# Shaping a minibinder against an ABC transporter domain

The target is an ABC transporter domain-containing protein.

Target sequence: MMDLNHVSKTFGEKTVVSDVTLPIEKGKMTACIGPNGAGKSTLLEIISRLIPRDSGSVIIDGSEVNSFKQNDLAKRLAFLKQTNNMNVRLTVSELVCFGRFPYTKGRLNANCWDKVNKALTYLNLKELKDQYIDTLSGGQLQRALIAMVLCQDTDYILLDEPLNNLDMTHGVAMMKTLRKLVDDLGKTIITVIHDVNFAASYADNIIAMKDGQLFKSGPTDQVLTKETLDQLFNMDIEIIERNNKKVILYYD

Starting binder sequence: DELEELYEEYEKYRDNLFEWAEYAVELLKDKFEGIDDEKAERYLKALLALVLNANFIEEFMKYAEKVLKGDKKVLEKLDEIAEFFQ

Every structure and every effect on binding described here is a computational prediction rather than a measurement.

## Aromatic side chains and the loop after helix 3

In trial 1, the binder mutations Phe18Ser/Lys77Trp roughly match the starting design in silico, leaving it the incumbent. Phe18, in helix 2, rests against the target's Met86 and Val88, whereas serine only grazes Asn85 and Met86. In helix 5, Trp77 removes a positive charge near target Lys105 but finds no lasting partner. The two changes may be minor, or may cancel.

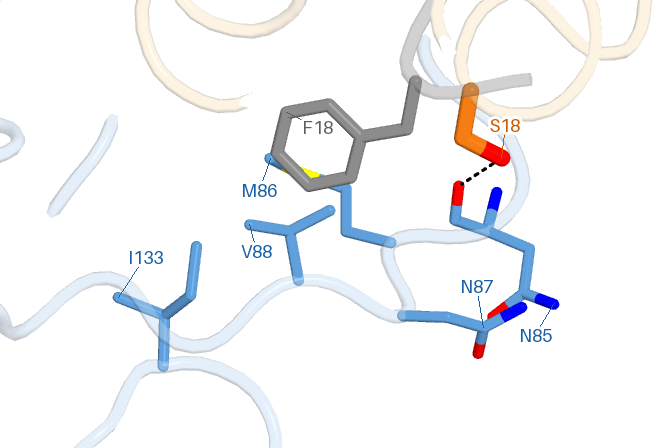
Phe18Ser near target Asn85, Met86 and Val88, with the old side chain in gray, the new in orange and target residues in blue. In every panel, a dashed line is a polar contact in that particular model; the discussion ignores those that don't recur across predictions.

Trial 2, Ile81Lys/Phe85Asn, underperforms the incumbent. The original helix 5 residues lie against target Phe101 and Phe98, respectively, and the mutant cannot be placed reliably on the target. Charged and polar side chains probably suit this aromatic surface poorly, though neither mutation is tested alone.

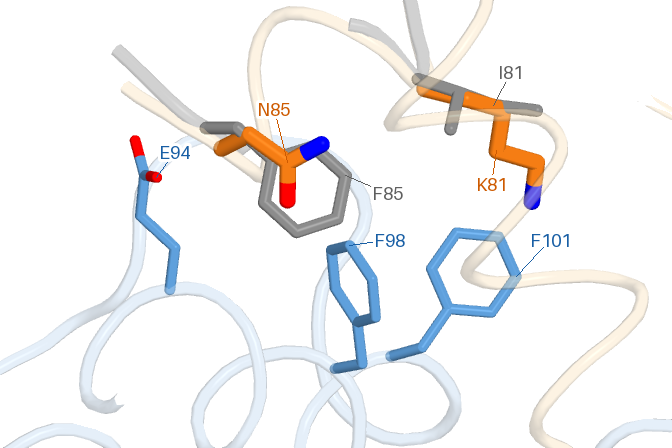
Ile81Lys/Phe85Asn with target Glu94, Phe98 and Phe101.

Phe56Tyr, in trial 3, outperforms the incumbent in silico and replaces it. In the loop after helix 3, Phe56 nestles among the target's Gln70, Asn71, Ala74, Phe101 and Pro102. Tyrosine occupies the same site and adds a hydrogen bond to Asn71. The likely advantage is a polar contact gained without giving up the ring's packing.

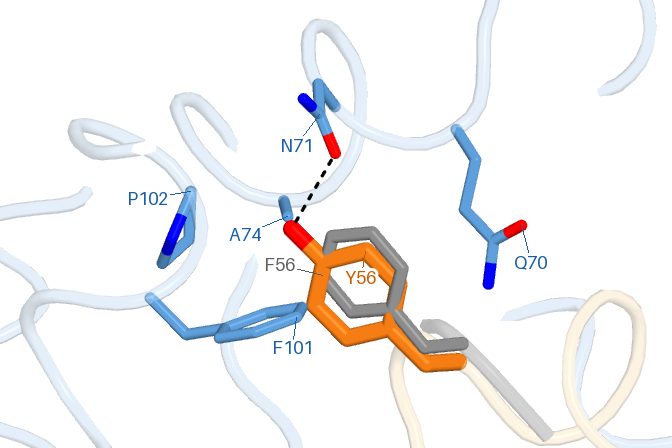
Phe56Tyr among target Gln70, Asn71, Ala74, Phe101 and Pro102.

Trial 4, Asn53Leu, comes out about level with the incumbent and is not kept. This loop position exchanges a hydrogen bond to target Gln152 for nonpolar contact with Phe98 and Phe101, while binder Ala54 loses touch with target Leu50. The trade appears even.

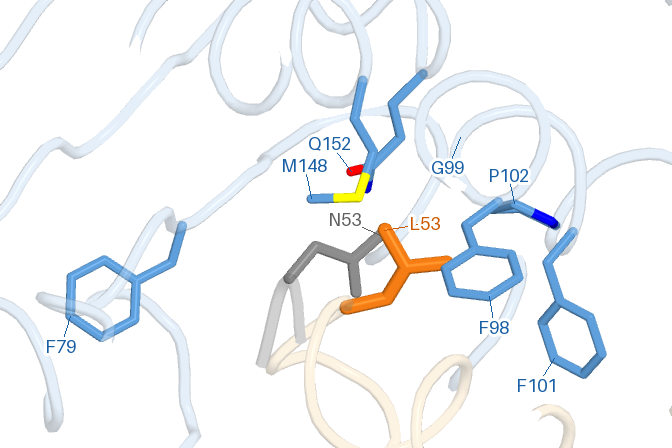
Asn53Leu beside target Phe98, Phe101 and Gln152.

## The target's loop around Val88 and helix around Ala74

With Glu11Asp/Phe18Ile/Ile81Trp, trial 5 underperforms in silico. Asp11, in helix 1, gives up a faint contact with target Phe11. Ile18 reaches target Val88 as well as Met86, and Trp81 stays on target Phe101. Elsewhere, binder Leu44 leaves Val88 and binder Lys45 loses its hydrogen bond to the backbone of target Arg89. These indirect losses may matter, but cannot be traced to one mutation.

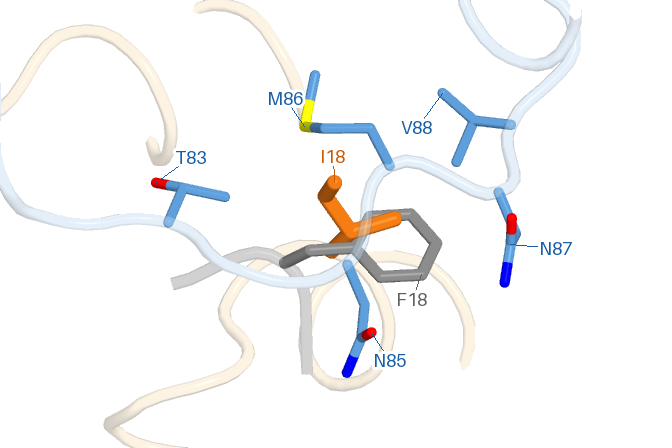
Phe18Ile with target Met86, Asn87 and Val88.

Trial 6, Lys45Tyr/Tyr56Ile, underperforms by a wide margin. In the incumbent, Lys45 of helix 3 lies along target Val88 and Leu90 and bonds to the Arg89 backbone, while Tyr56 supplies its ring and its bond to target Asn71. Both sets of contacts are plausibly disrupted, but the mutant yields no dependable complex to inspect.

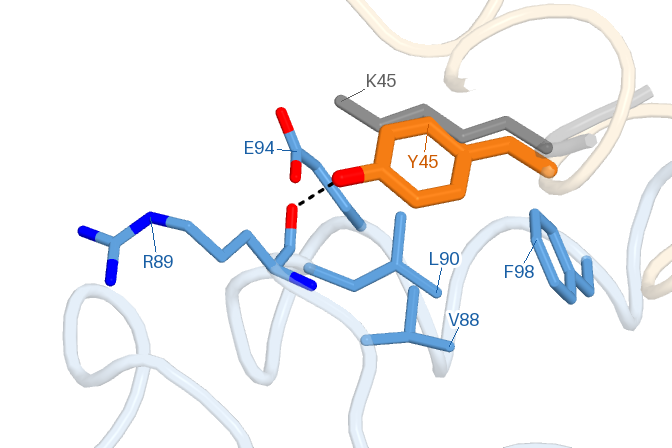
Lys45Tyr near target Val88, Arg89 and Leu90.

In trial 7, Asn55Ser outperforms the incumbent in silico and is carried forward. Serine keeps this loop position's backbone hydrogen bond with target Gln70 and its contact with Ala74, but drops asparagine's bonds to Gln152 and the Leu77 backbone. Farther away, binder Glu11 settles against target Phe11, and binder Asp15 forms a salt bridge with target Lys81. A smaller residue may let the binder seat better; the local contacts alone do not explain the gain.

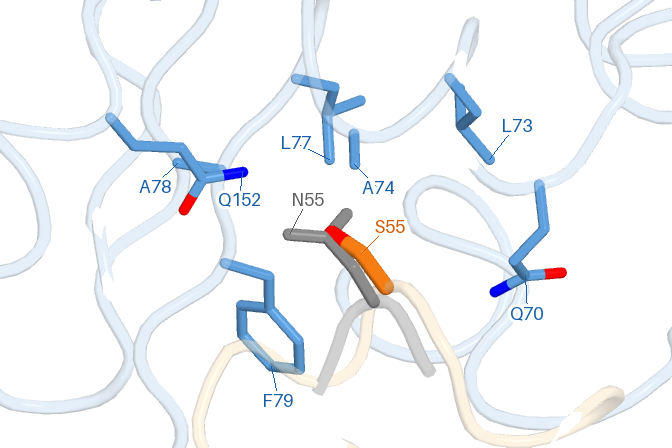
Asn55Ser with target Gln70, Ala74, Leu77 and Gln152.

## Charged contacts and the nonpolar surfaces beside them

Asn16Tyr/Glu41Asp underperforms in trial 8. Loop residue Asn16 only brushes target Asn84, while Glu41, in helix 3, hydrogen-bonds to the backbone of target Arg89. Neither replacement holds a steady contact, and binder Asp15 loses its salt bridge, although new bonds form elsewhere. Aspartate may be too short to reach Arg89, but its effect is not separated from the tyrosine's.

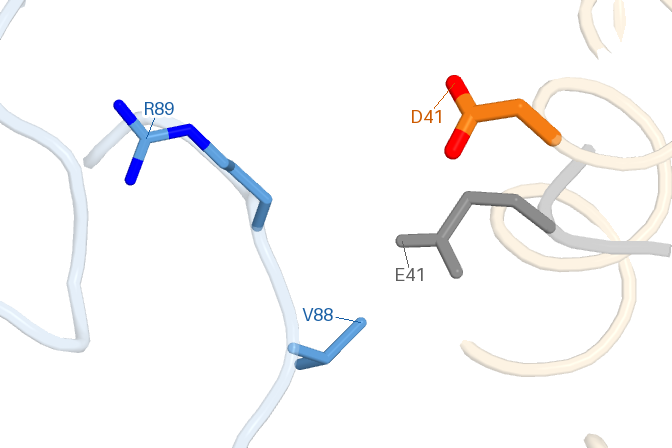
Glu41Asp beside target Val88 and Arg89.

Trial 9 combines Arg14Lys/Leu48Ile/Ile81Tyr and underperforms in silico. Loop residue Arg14 lies against target Phe11, pairs with Glu45 and makes a backbone hydrogen bond with Lys81; lysine merely skims these residues. In helix 3, Ile48 keeps leucine's contact with target Val88 but loses Phe98, while Tyr81 remains on target Phe101. Preserving charge or hydrophobicity, it seems, need not preserve fit.

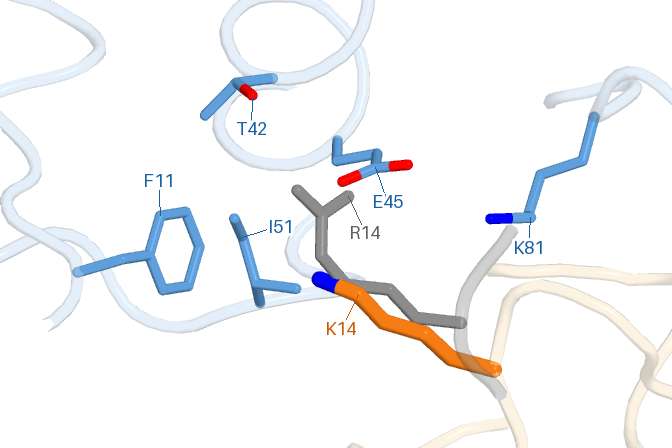
Arg14Lys with target Phe11, Glu45 and Lys81.

Tyr56Val/Phe85Trp, in trial 10, underperforms severely, and no reliable binding arrangement emerges. Valine lacks both the ring and the hydroxyl of Tyr56, and tryptophan adds bulk where Phe85 meets target Cys97 and Phe98. Together with trial 6, this suggests that position 56 needs an aromatic residue, although each trial includes a second mutation.

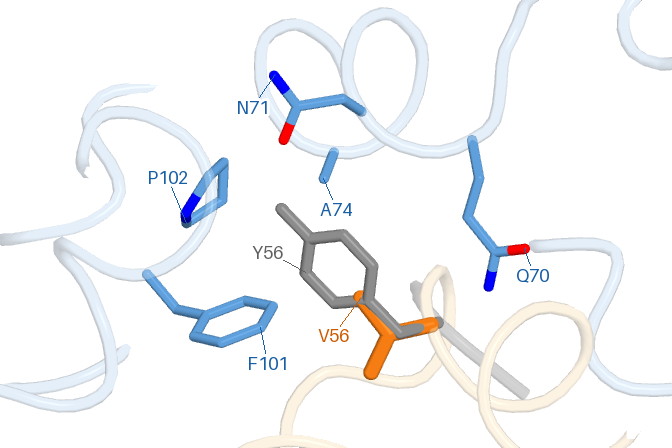
Tyr56Val among target Gln70, Asn71, Ala74, Phe101 and Pro102.

In trial 11, Glu41Leu/Leu48Ile greatly underperforms the incumbent in silico. A leucine side chain cannot reproduce the Glu41 hydrogen bond to target Arg89. Isoleucine, which branches closer to the backbone, may fit poorly where Leu48 meets target Val88 and Phe98. The mutant's placement is too uncertain to confirm either idea.

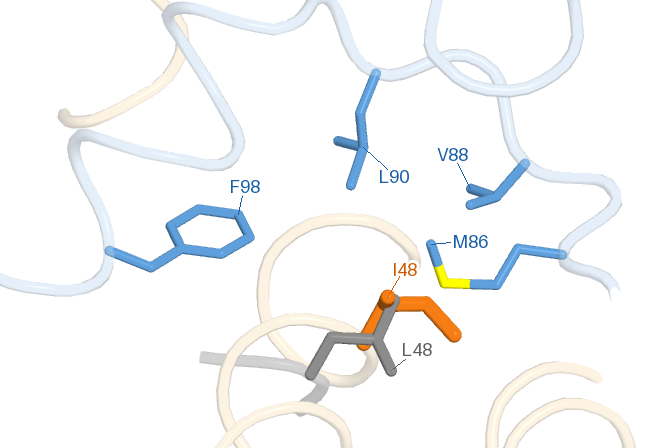
Leu48Ile near target Met86, Val88, Leu90 and Phe98.

Trial 12, Arg14Glu/Phe18Asn/Glu58Tyr, underperforms, and the binder shifts on the target. Reversing the charge at position 14 removes the salt bridge to target Glu45. Asn18 bonds to the backbone of target Asn87 but gives up Met86 and Val88. In helix 4, Tyr58 replaces a salt bridge to target Arg49 with packing against Arg49, Leu50 and Pro52. The new contacts apparently do not repay the lost ones.

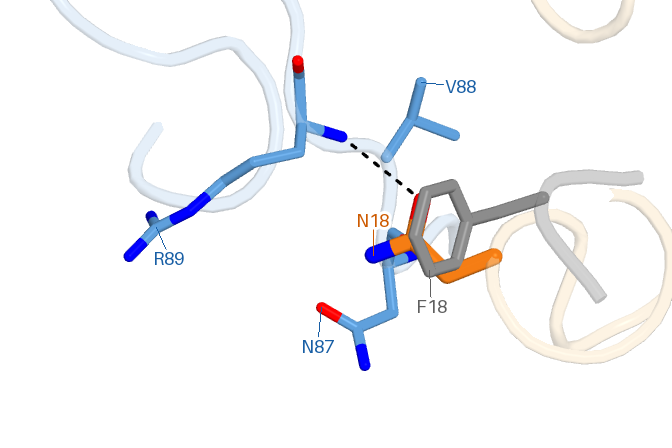
Phe18Asn near target Asn87, Val88 and Arg89, with the old binder superimposed on the new pose.

Glu41Tyr/Ser55Tyr underperforms heavily in silico in trial 13, giving no trustworthy complex. It replaces both the glutamate that bonds to target Arg89 and the small serine beside target Gln70 and Ala74. Crowding at position 55 would fit the earlier preference for serine over asparagine, but Tyr41 may also contribute.

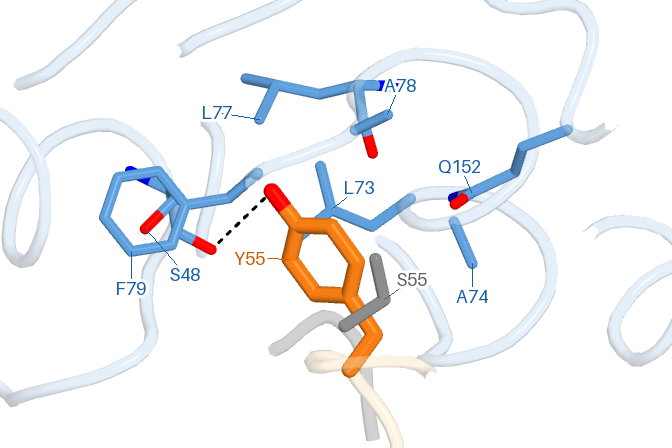
Ser55Tyr with target Leu73, Ala74, Leu77 and Phe79.

## Around the target's Phe98, Asn87 and Leu50

Trial 14, Ala49Met/Asn53Leu/Gln86Asp, outperforms in silico and becomes the incumbent. Ala49, in helix 3, touches only target Phe98, whereas methionine also reaches Phe101. Leu53 again trades its bond to target Gln152 for those same rings, and the binder's terminal residue 86 has no steady contact in either form. Since Asn53Leu alone makes little difference on an earlier incumbent, Met49 is a plausible contributor, perhaps jointly with Leu53, but no variant isolates it.

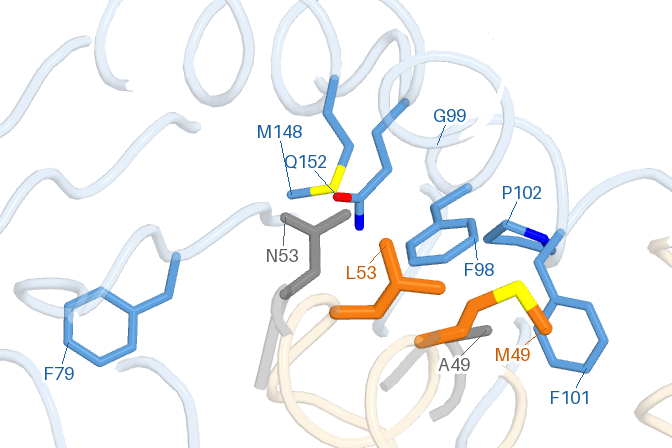
Ala49Met/Asn53Leu with target Phe98, Phe101 and Gln152.

In trial 15, Glu22Lys performs on a par with the incumbent and is set aside. Glu22, in helix 2, scarcely reaches target Asn87, whereas lysine hydrogen-bonds to its backbone. Binder Lys45 gains a salt bridge to target Glu94, but binder Tyr10 and Glu41 lose their bonds to the target backbone, possibly offsetting the gains.

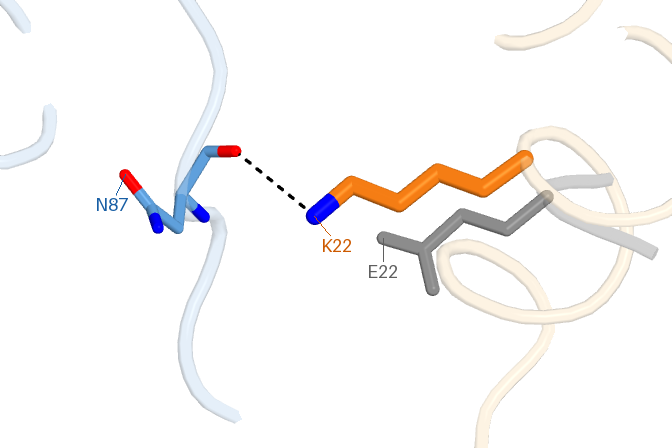
Glu22Lys beside target Asn87.

Tyr10Phe/Ala54Pro, in trial 16, outperforms the incumbent in silico and is retained. In helix 1, Phe10 gives up tyrosine's hydrogen bond to the backbone of target Leu50. Pro54 keeps alanine's contact with target Phe79 and adds one with Leu50, while its neighbor Ser55 now packs against target Gln70. Proline may both fill space and stiffen the loop, though the two mutations are not tested separately.

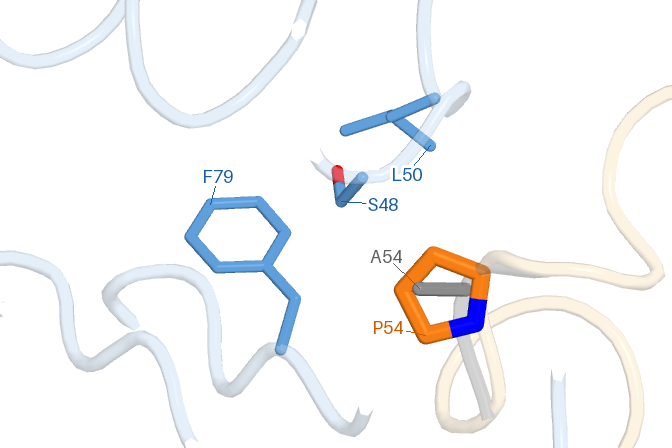
Ala54Pro with target Ser48, Leu50 and Phe79.

## The interface as a whole

The best design carries Tyr10Phe/Ala49Met/Asn53Leu/Ala54Pro/Asn55Ser/Phe56Tyr/Gln86Asp. It far outperforms the starting design in silico, and its interface is predicted with confidence.

Final binder sequence: DELEELYEEFEKYRDNLFEWAEYAVELLKDKFEGIDDEKAERYLKALLMLVLLPSYIEEFMKYAEKVLKGDKKVLEKLDEIAEFFD

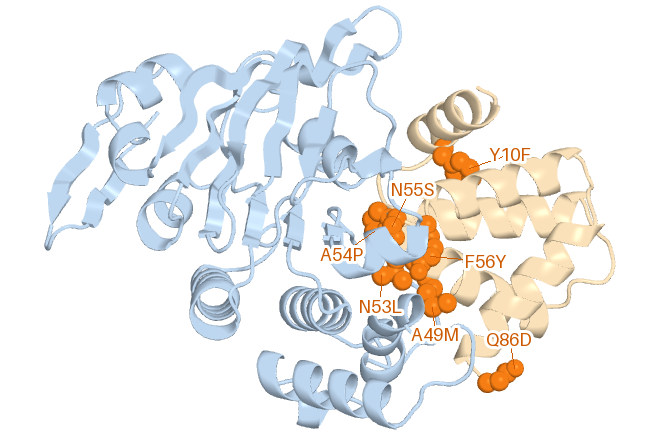
The whole final complex, with the target in pale blue, the binder in pale orange and side chains that differ from the start as orange spheres.

The predictions favor a binder that covers the target's Phe98 and Phe101 with nonpolar side chains, here Leu48, Met49, Leu52, Leu53, Ile81, Phe84 and Phe85. In the binder's loop, single mutations give the clearest evidence: tyrosine at 56, which combines ring packing with a hydrogen bond to target Asn71, and a small serine at 55. Proline at 54 and methionine at 49 are favored only as parts of combinations. Along the target's Val88 loop, the best design retains Glu41 and Lys45 for hydrogen bonds to the target backbone, and Leu44 and Phe18 for packing, though Phe18 appears more dispensable.

The predictions disfavor polar replacements at binder positions 81 and 85, branched aliphatic residues at 56, bulk at 55, isoleucine at 48, and loss of Arg14 or Glu41. Each of these cautions rests on combined mutations, so they are less certain than the preferences for Ser55 and Tyr56.